The site on this Type II toxin-antitoxin system mRNA interferase toxin (RelE/StbE family, from the Patescibacteria group) posed a problem of mixed chemistry. Hydrophobic side chains lay among acidic and basic ones on a surface formed by helices, strands and a loop, so a binder had to cover nonpolar patches while accommodating both kinds of charge.

Target sequence: MHLRTLTVRLKMSSIKSKRIEFTNLFNKQRDSAPLDVKIAFRDALELFLEHPTHAALRNHTLAGKYAGVHSIDVTADWRALYRKESEQIIFVALGTHAELYG

Starting minibinder, 71 residues: ESLEGFARRLFKKVLRKKGFSEEEVENYASRTAKQALREYEAEFGDKLTDREEQEREVRERVREHLDFYFN

The two are predicted to dock like this:
Amino acid sequence: MHLRTLTVRLKMSSIKSKRIEFTNLFNKQRDSAPLDVKIAFRDALELFLEHPTHAALRNHTLAGKYAGVHSIDVTADWRALYRKESEQIIFVALGTHAELYG
Amino acid sequence: ESLEGFARRLFKKVLRKKGFSEEEVENYASRTAKQALREYEAEFGDKLTDREEQEREVRERVREHLDFYFN
Repeated sequence: MHLRTLTVRLKMSSIKSKRIEFTNLFNKQRDSAPLDVKIAFRDALELFLEHPTHAALRNHTLAGKYAGVHSIDVTADWRALYRKESEQIIFVALGTHAELYG
Repeated sequence: ESLEGFARRLFKKVLRKKGFSEEEVENYASRTAKQALREYEAEFGDKLTDREEQEREVRERVREHLDFYFN
């Protein structure tokens, strides 16, 4: 569930049929992130929408408390986490490796 | 002035008002202007030929980026 939807106006061939949604938690984490990270996230999101399996993203599934969640790289240290559903991609967290997994 | 240059100028103005250093302004405005331009080109391609209309649509993408970063 999320209270704020951000419009992404990118046209993508690989994942275009799905909505991109952001949880309230993701949005709070984004709002408190450094601007450099926010800009990098939009770069990562653009690449994800074009080529979700691109090597630079290191897109992979997580285990344990994050079972069913996927991770993509935003910067060397920052990650964005998402759930994949039939009609949407839901970004659920943004943080450093230590913050998310440590 | 290119549309990317126009976008970069708009981003620089806001970033300066937010108190970023000139090094940060140059870096961030360059990156986000390219993002906004790619979004503009993906949506409109060469369909818009009127400069005022082009600038209006670019300004809208700039606004959306600023909302993403600062709201």

The binder met the target mainly through its second and third helices. Each variant was made from, and compared with, the best design so far, termed the reference. All structures and changes in binding came from computation, and none was measured.

## Variant 1: positions 68 and 69

Two mutations were made in binder helix 3: F to L at position 68 and Y to R at position 69. F68 had packed against target L6, R30, F41 and R42, and Y69 against target L35, K38, I39 and R42. Their backbones hydrogen-bonded to target R30 and K38, respectively. The variant scored far below the reference and could not be placed reliably on the target. Removing both rings and adding positive charge near basic residues may each have contributed.

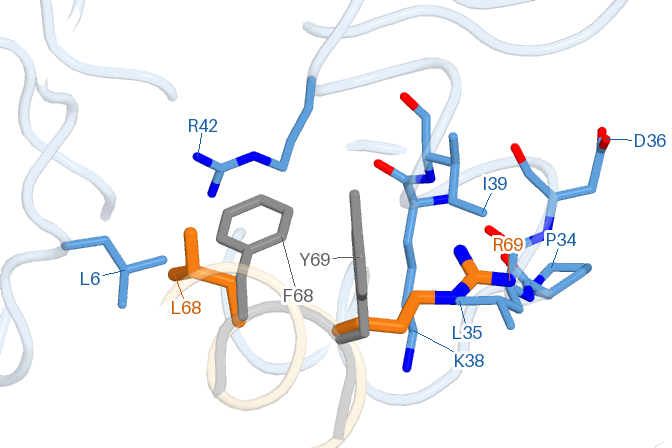
Y69R and F68L laid onto the earlier design's pose near target L6, L35, K38, I39 and R42, with old side chains gray, new ones orange and target residues blue. Here and below, any dashes link polar atoms that lie close in one sampled model; the description keeps to bonds found in a majority of the models.

## Variant 2: position 28

The mutation was Y to F at position 28, in binder helix 2, where tyrosine lay against target L35, D36 and I39. Predicted binding was reduced. Phenylalanine kept the two hydrophobic partners but lost D36, and binder R31 lost its salt bridge to that aspartate. New contacts from binder Q35 and E64 to target R42 did not compensate. The hydroxyl may have suited this partly polar surface.

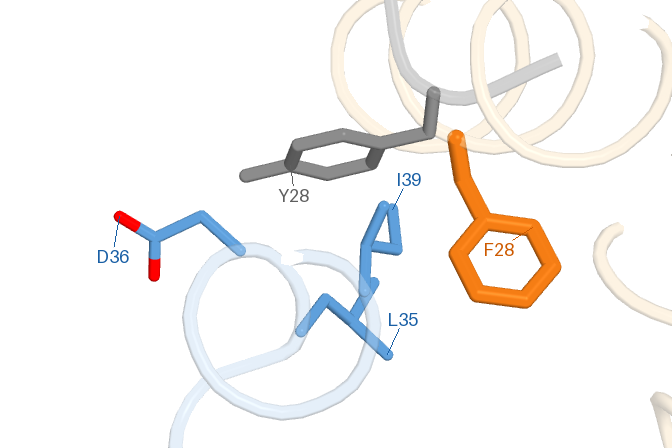
Y28F with target L35, D36 and I39.

## Variant 3: position 69

Y to L at position 69 replaced the binder ring that rested on target L35, K38, I39 and R42. The mutation was predicted to be strongly deleterious, and no dependable binding pose emerged. A branched, wholly nonpolar side chain may have fitted poorly beside the target's lysine and arginine.

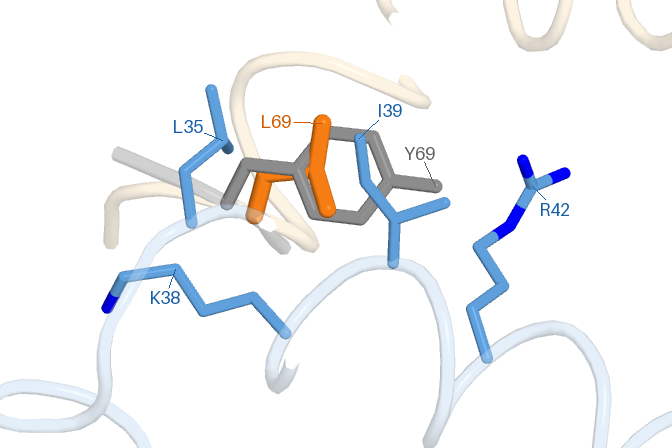
Y69L with target L35, K38, I39 and R42.

## Variant 4: positions 43 and 68

This variant combined E to L at position 43 with F to A at position 68. Binder E43, in helix 2, had only grazed target R9, whereas F68 contacted target L6, R30, F41 and R42. Predicted affinity was much lower, and the arrangement of the complex was uncertain. Loss of the ring's packing was the likelier cause, although neither mutation was tested alone.

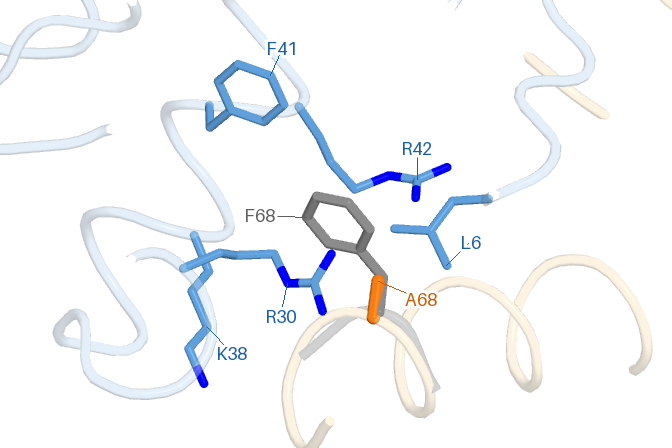
F68A laid onto the earlier design's pose, with target L6, R30, K38, F41 and R42.

## Variant 5: position 38

In binder helix 2, R38 formed salt bridges with target D43 and E46 and also packed against E46. Mutating R to M at position 38 greatly reduced predicted binding. Methionine still touched E46 but could pair with neither carboxylate, which suggested that in this pose the charge mattered more than the packing.

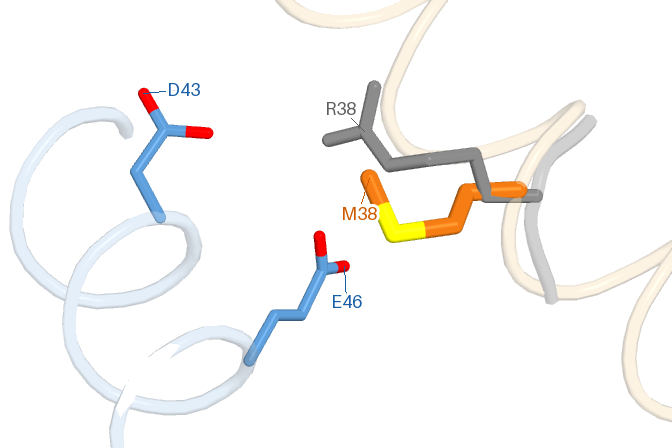
R38M with target D43 and E46.

## Variant 6: positions 38 and 61

R to L at position 38 was paired with R to Y at position 61. Binder R38 had bridged target D43 and E46, while R61, in helix 3, lay against the like-charged target R9. The variant scored about level with the reference and was not carried forward.

Binder L38 made no lasting contact, and Y61 packed on target R4 and T5. The binder shifted, bringing its E39 against target T5 and its E43 against target V8 and into a salt bridge with target R4. These gains and relief of the repulsion may have offset the lost bridges, but the two mutations' effects could not be separated.

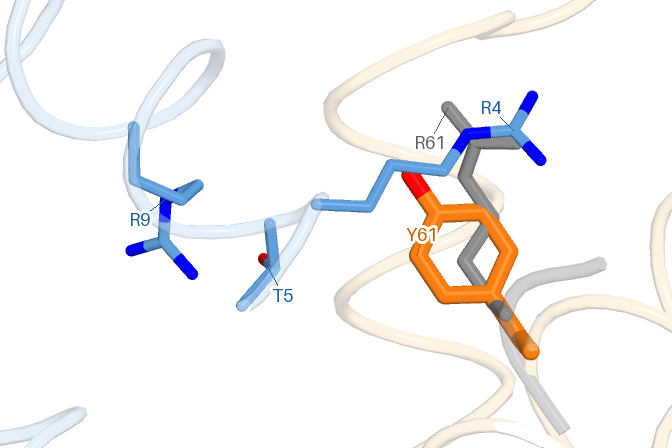
R61Y with target R4, T5 and R9.

## Variant 7: position 70

F to Q at position 70 altered a helix 3 residue of the binder whose only partner was target L35. Predicted affinity was far lower, and the model found no convincing placement for the binder. A polar amide was probably a poor cover for the leucine, though that contact alone hardly explained so large an effect.

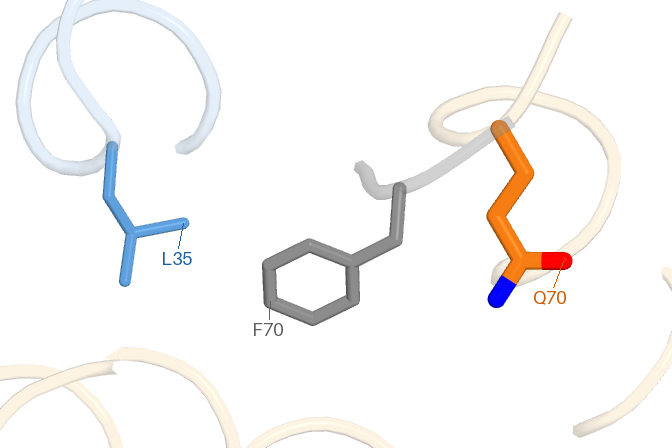
F70Q with target L35.

## Variant 8: position 64

E to K at position 64 reversed the charge of a binder helix 3 residue that packed against target R9 and formed a salt bridge with it. The mutation was predicted to be neutral, and the reference was retained. Lysine had no consistent target partner. The original bridge may have been worth little, as is common for ion pairs exposed to water.

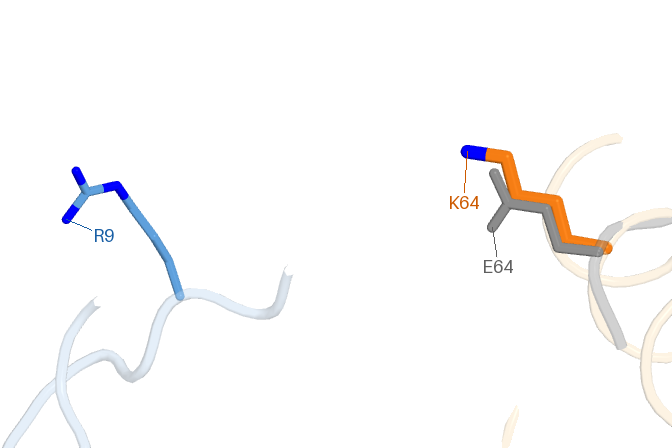
E64K with target R9.

## Variant 9: position 31

Binder R31, in helix 2, made a salt bridge with target D36 and packed on target I39. With R to F at position 31, the design scored far below the reference. Phenylalanine only brushed I39 and offered the aspartate no countercharge, so it apparently filled neither of arginine's roles.

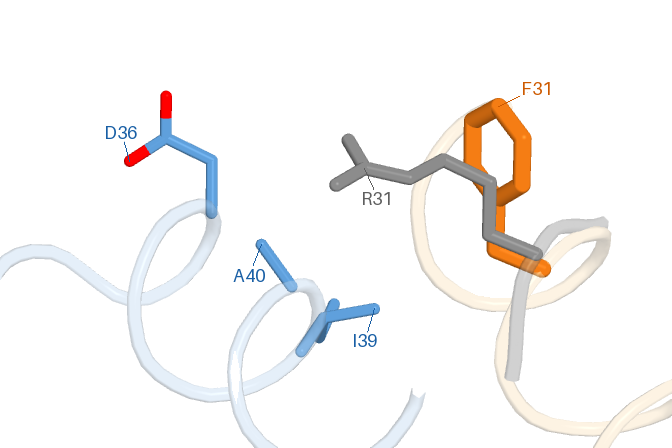
R31F with target D36, I39 and A40.

## Variant 10: position 31

R to T at position 31 put a short polar side chain in place of the binder arginine spanning target D36 and I39. Predicted binding was sharply reduced. Threonine preserved the packing on I39 but not the salt bridge, pointing to the interaction with D36 as the more valuable of the two.

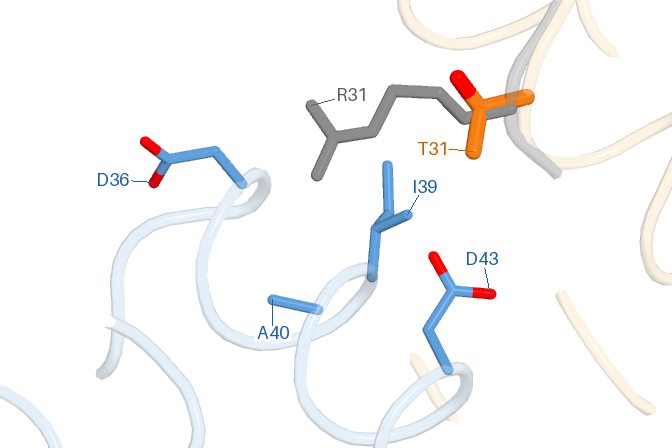
R31T with target D36, I39, A40 and D43.

## Variant 11: positions 35 and 68

The mutations were Q to Y at position 35 and F to S at position 68. Binder Q35, in helix 2, had hydrogen-bonded to target D43 and the backbone of target I39, and F68 had rested on target L6, R30, F41 and R42. Together they were predicted to be highly deleterious.

In a shifted pose, binder Y35 kept a hydrogen bond to target D43 and packed on target R42, D43 and E46, while S68 touched only target H2. Binder R31 replaced R38 as the partner of target D43, R38 lost its packing on target E46, and binder H65 lost its hydrogen bond to target R42. The missing ring may have unseated the binder, but the tyrosine could have shared responsibility.

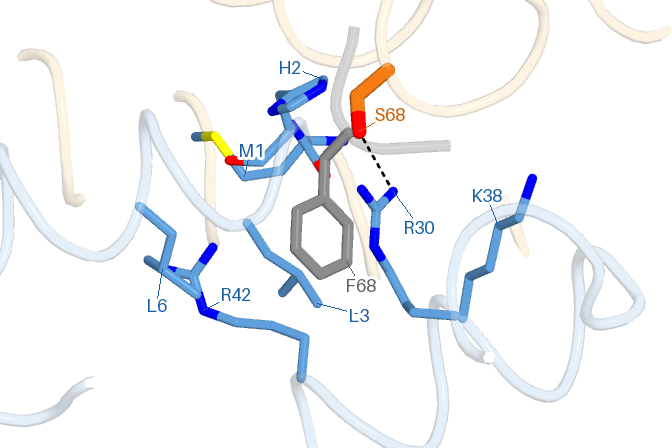
F68S with target H2, L6, R30, K38 and R42.

## Variant 12: position 68

F to W at position 68 enlarged the binder ring lying against target L6, R30, F41 and R42. Predicted binding was improved, and this variant became the reference. Tryptophan kept those contacts and the backbone hydrogen bond to R30, and also reached target F22. Binder E64 gained a salt bridge with target R42. The indole probably filled more of a pocket lined by hydrophobic residues and arginine side chains.

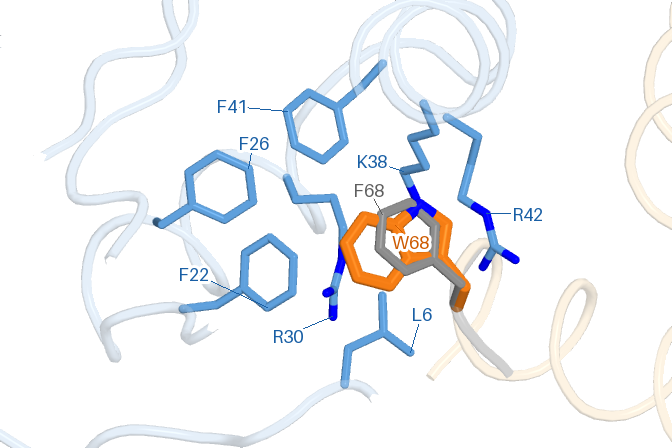
F68W with target L6, F22, F26, R30, K38, F41 and R42.

## Variant 13: position 28

Y to F at position 28 was now tested alongside W68, with the binder tyrosine still contacting target L35, D36 and I39. The variant scored below the reference. Phenylalanine retained all three partners this time, although binder Y69 lost its packing on target R42. The result again suggested a role for the hydroxyl, but the contacts did not reveal what it was.

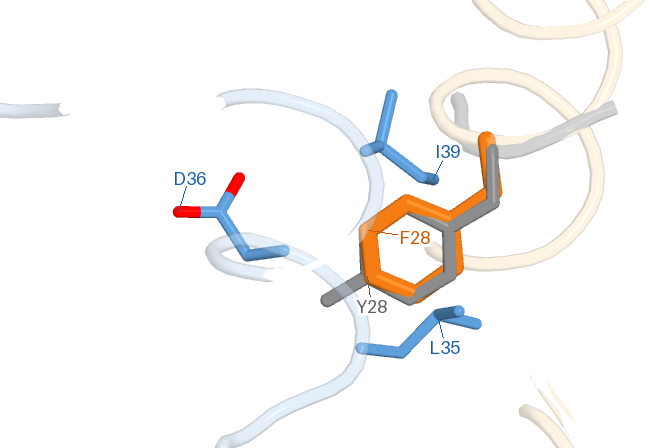
Y28F with target L35, D36 and I39.

## Variant 14: positions 42 and 69

A to S at position 42 accompanied Y to N at position 69. Binder A42, in helix 2, had made only marginal contact with target R9 and K11, while Y69 lay against target L35, K38 and I39. Predicted affinity was higher, and both mutations joined W68 in the new reference.

Binder S42 hydrogen-bonded to the backbone of the target loop at R9, L10 and K11 and packed on L10. Binder N69 kept the contact with target L35 and the backbone hydrogen bond to target K38. Binder W68 gained a hydrogen bond to the K38 backbone, while binder T32 lost contact with target I39. The added hydrogen bonds plausibly outweighed the lost packing, though neither mutation could be credited alone.

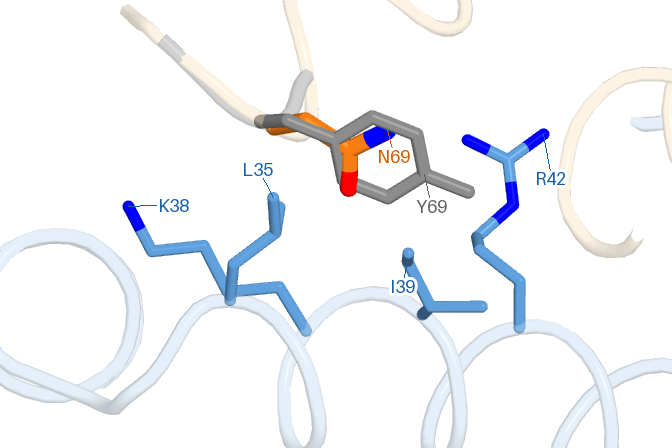
Y69N with target L35, K38, I39 and R42.

## Variant 15: position 28

Y to L at position 28 removed the binder ring covering target L35, D36 and I39. This was predicted to be severely deleterious. Leucine reached only L35, and two hydrogen bonds disappeared: one from binder R31 to the target D36 backbone, and one from the binder W68 backbone to target R30. The broad ring probably helped to seat the wider interface.

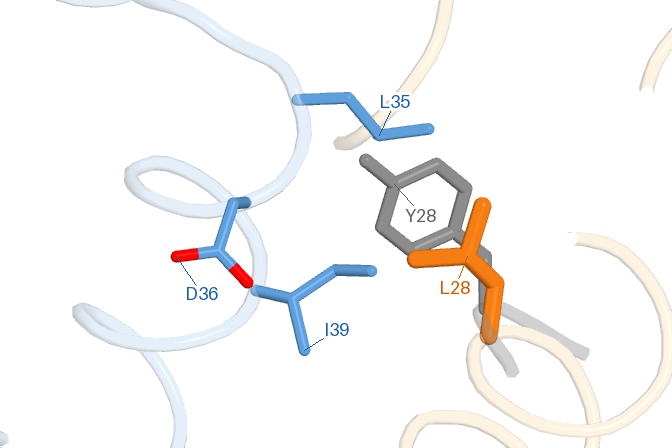
Y28L with target L35, D36 and I39.

## Variant 16: positions 31 and 35

R to K at position 31 was combined with Q to Y at position 35. Binder R31 had engaged target D36 through a salt bridge and a hydrogen bond to its backbone, and packed on target I39. Binder Q35 had hydrogen-bonded to target D43 and the I39 backbone. Predicted binding was greatly reduced, with no trustworthy pose. Lysine may have lacked arginine's hydrogen-bonding geometry, or tyrosine may have crowded the target helix.

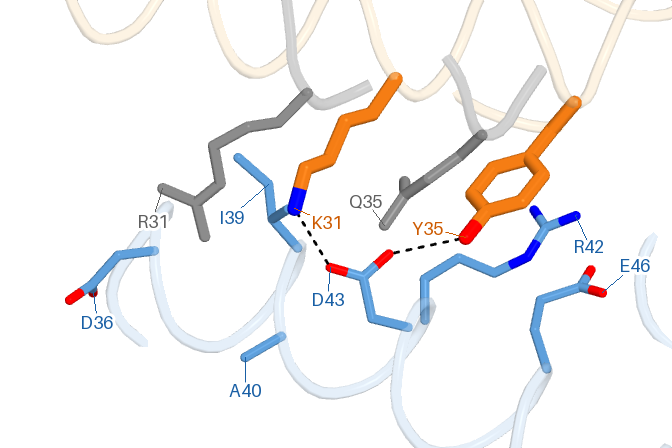
Q35Y and R31K with target D36, I39, A40, R42, D43 and E46.

## Final design and preferences of the site

The best design was variant 14, carrying A42S, F68W and Y69N. It scored far above the starting binder, and its interface was modelled with confidence.

Final sequence: ESLEGFARRLFKKVLRKKGFSEEEVENYASRTAKQALREYESEFGDKLTDREEQEREVRERVREHLDWNFN

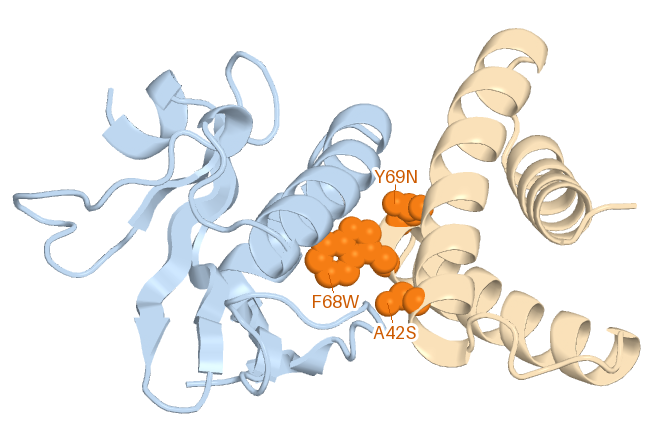
The final complex, with the target pale blue, the binder pale orange and side chains that differ from the start shown as orange spheres.

The predictions favored a large aromatic at binder position 68, where tryptophan finally contacted target L6, F22, F26, R30, F41 and R42. Every variant with a smaller residue there scored far lower, although each carried a second mutation. Around target L35, they favored tyrosine over phenylalanine or leucine at binder position 28, and phenylalanine over glutamine at 70.

The target's acidic residues were best met by arginines, with binder R31 on D36 and binder R38 on D43 and E46. Losing the latter was tolerated only with R61Y in a shifted pose. Between them, glutamine at binder position 35 supplied hydrogen bonds, and both double mutants with tyrosine there scored poorly. Small polar residues at binder positions 42 and 69 were favored as a pair, with serine engaging the target's loop backbone, whereas position 64 tolerated charge reversal in the starting design. The changes to avoid, by these predictions, were shrinking the rings at 28 and 68, removing either arginine on its own, and placing leucine at 69 or glutamine at 70.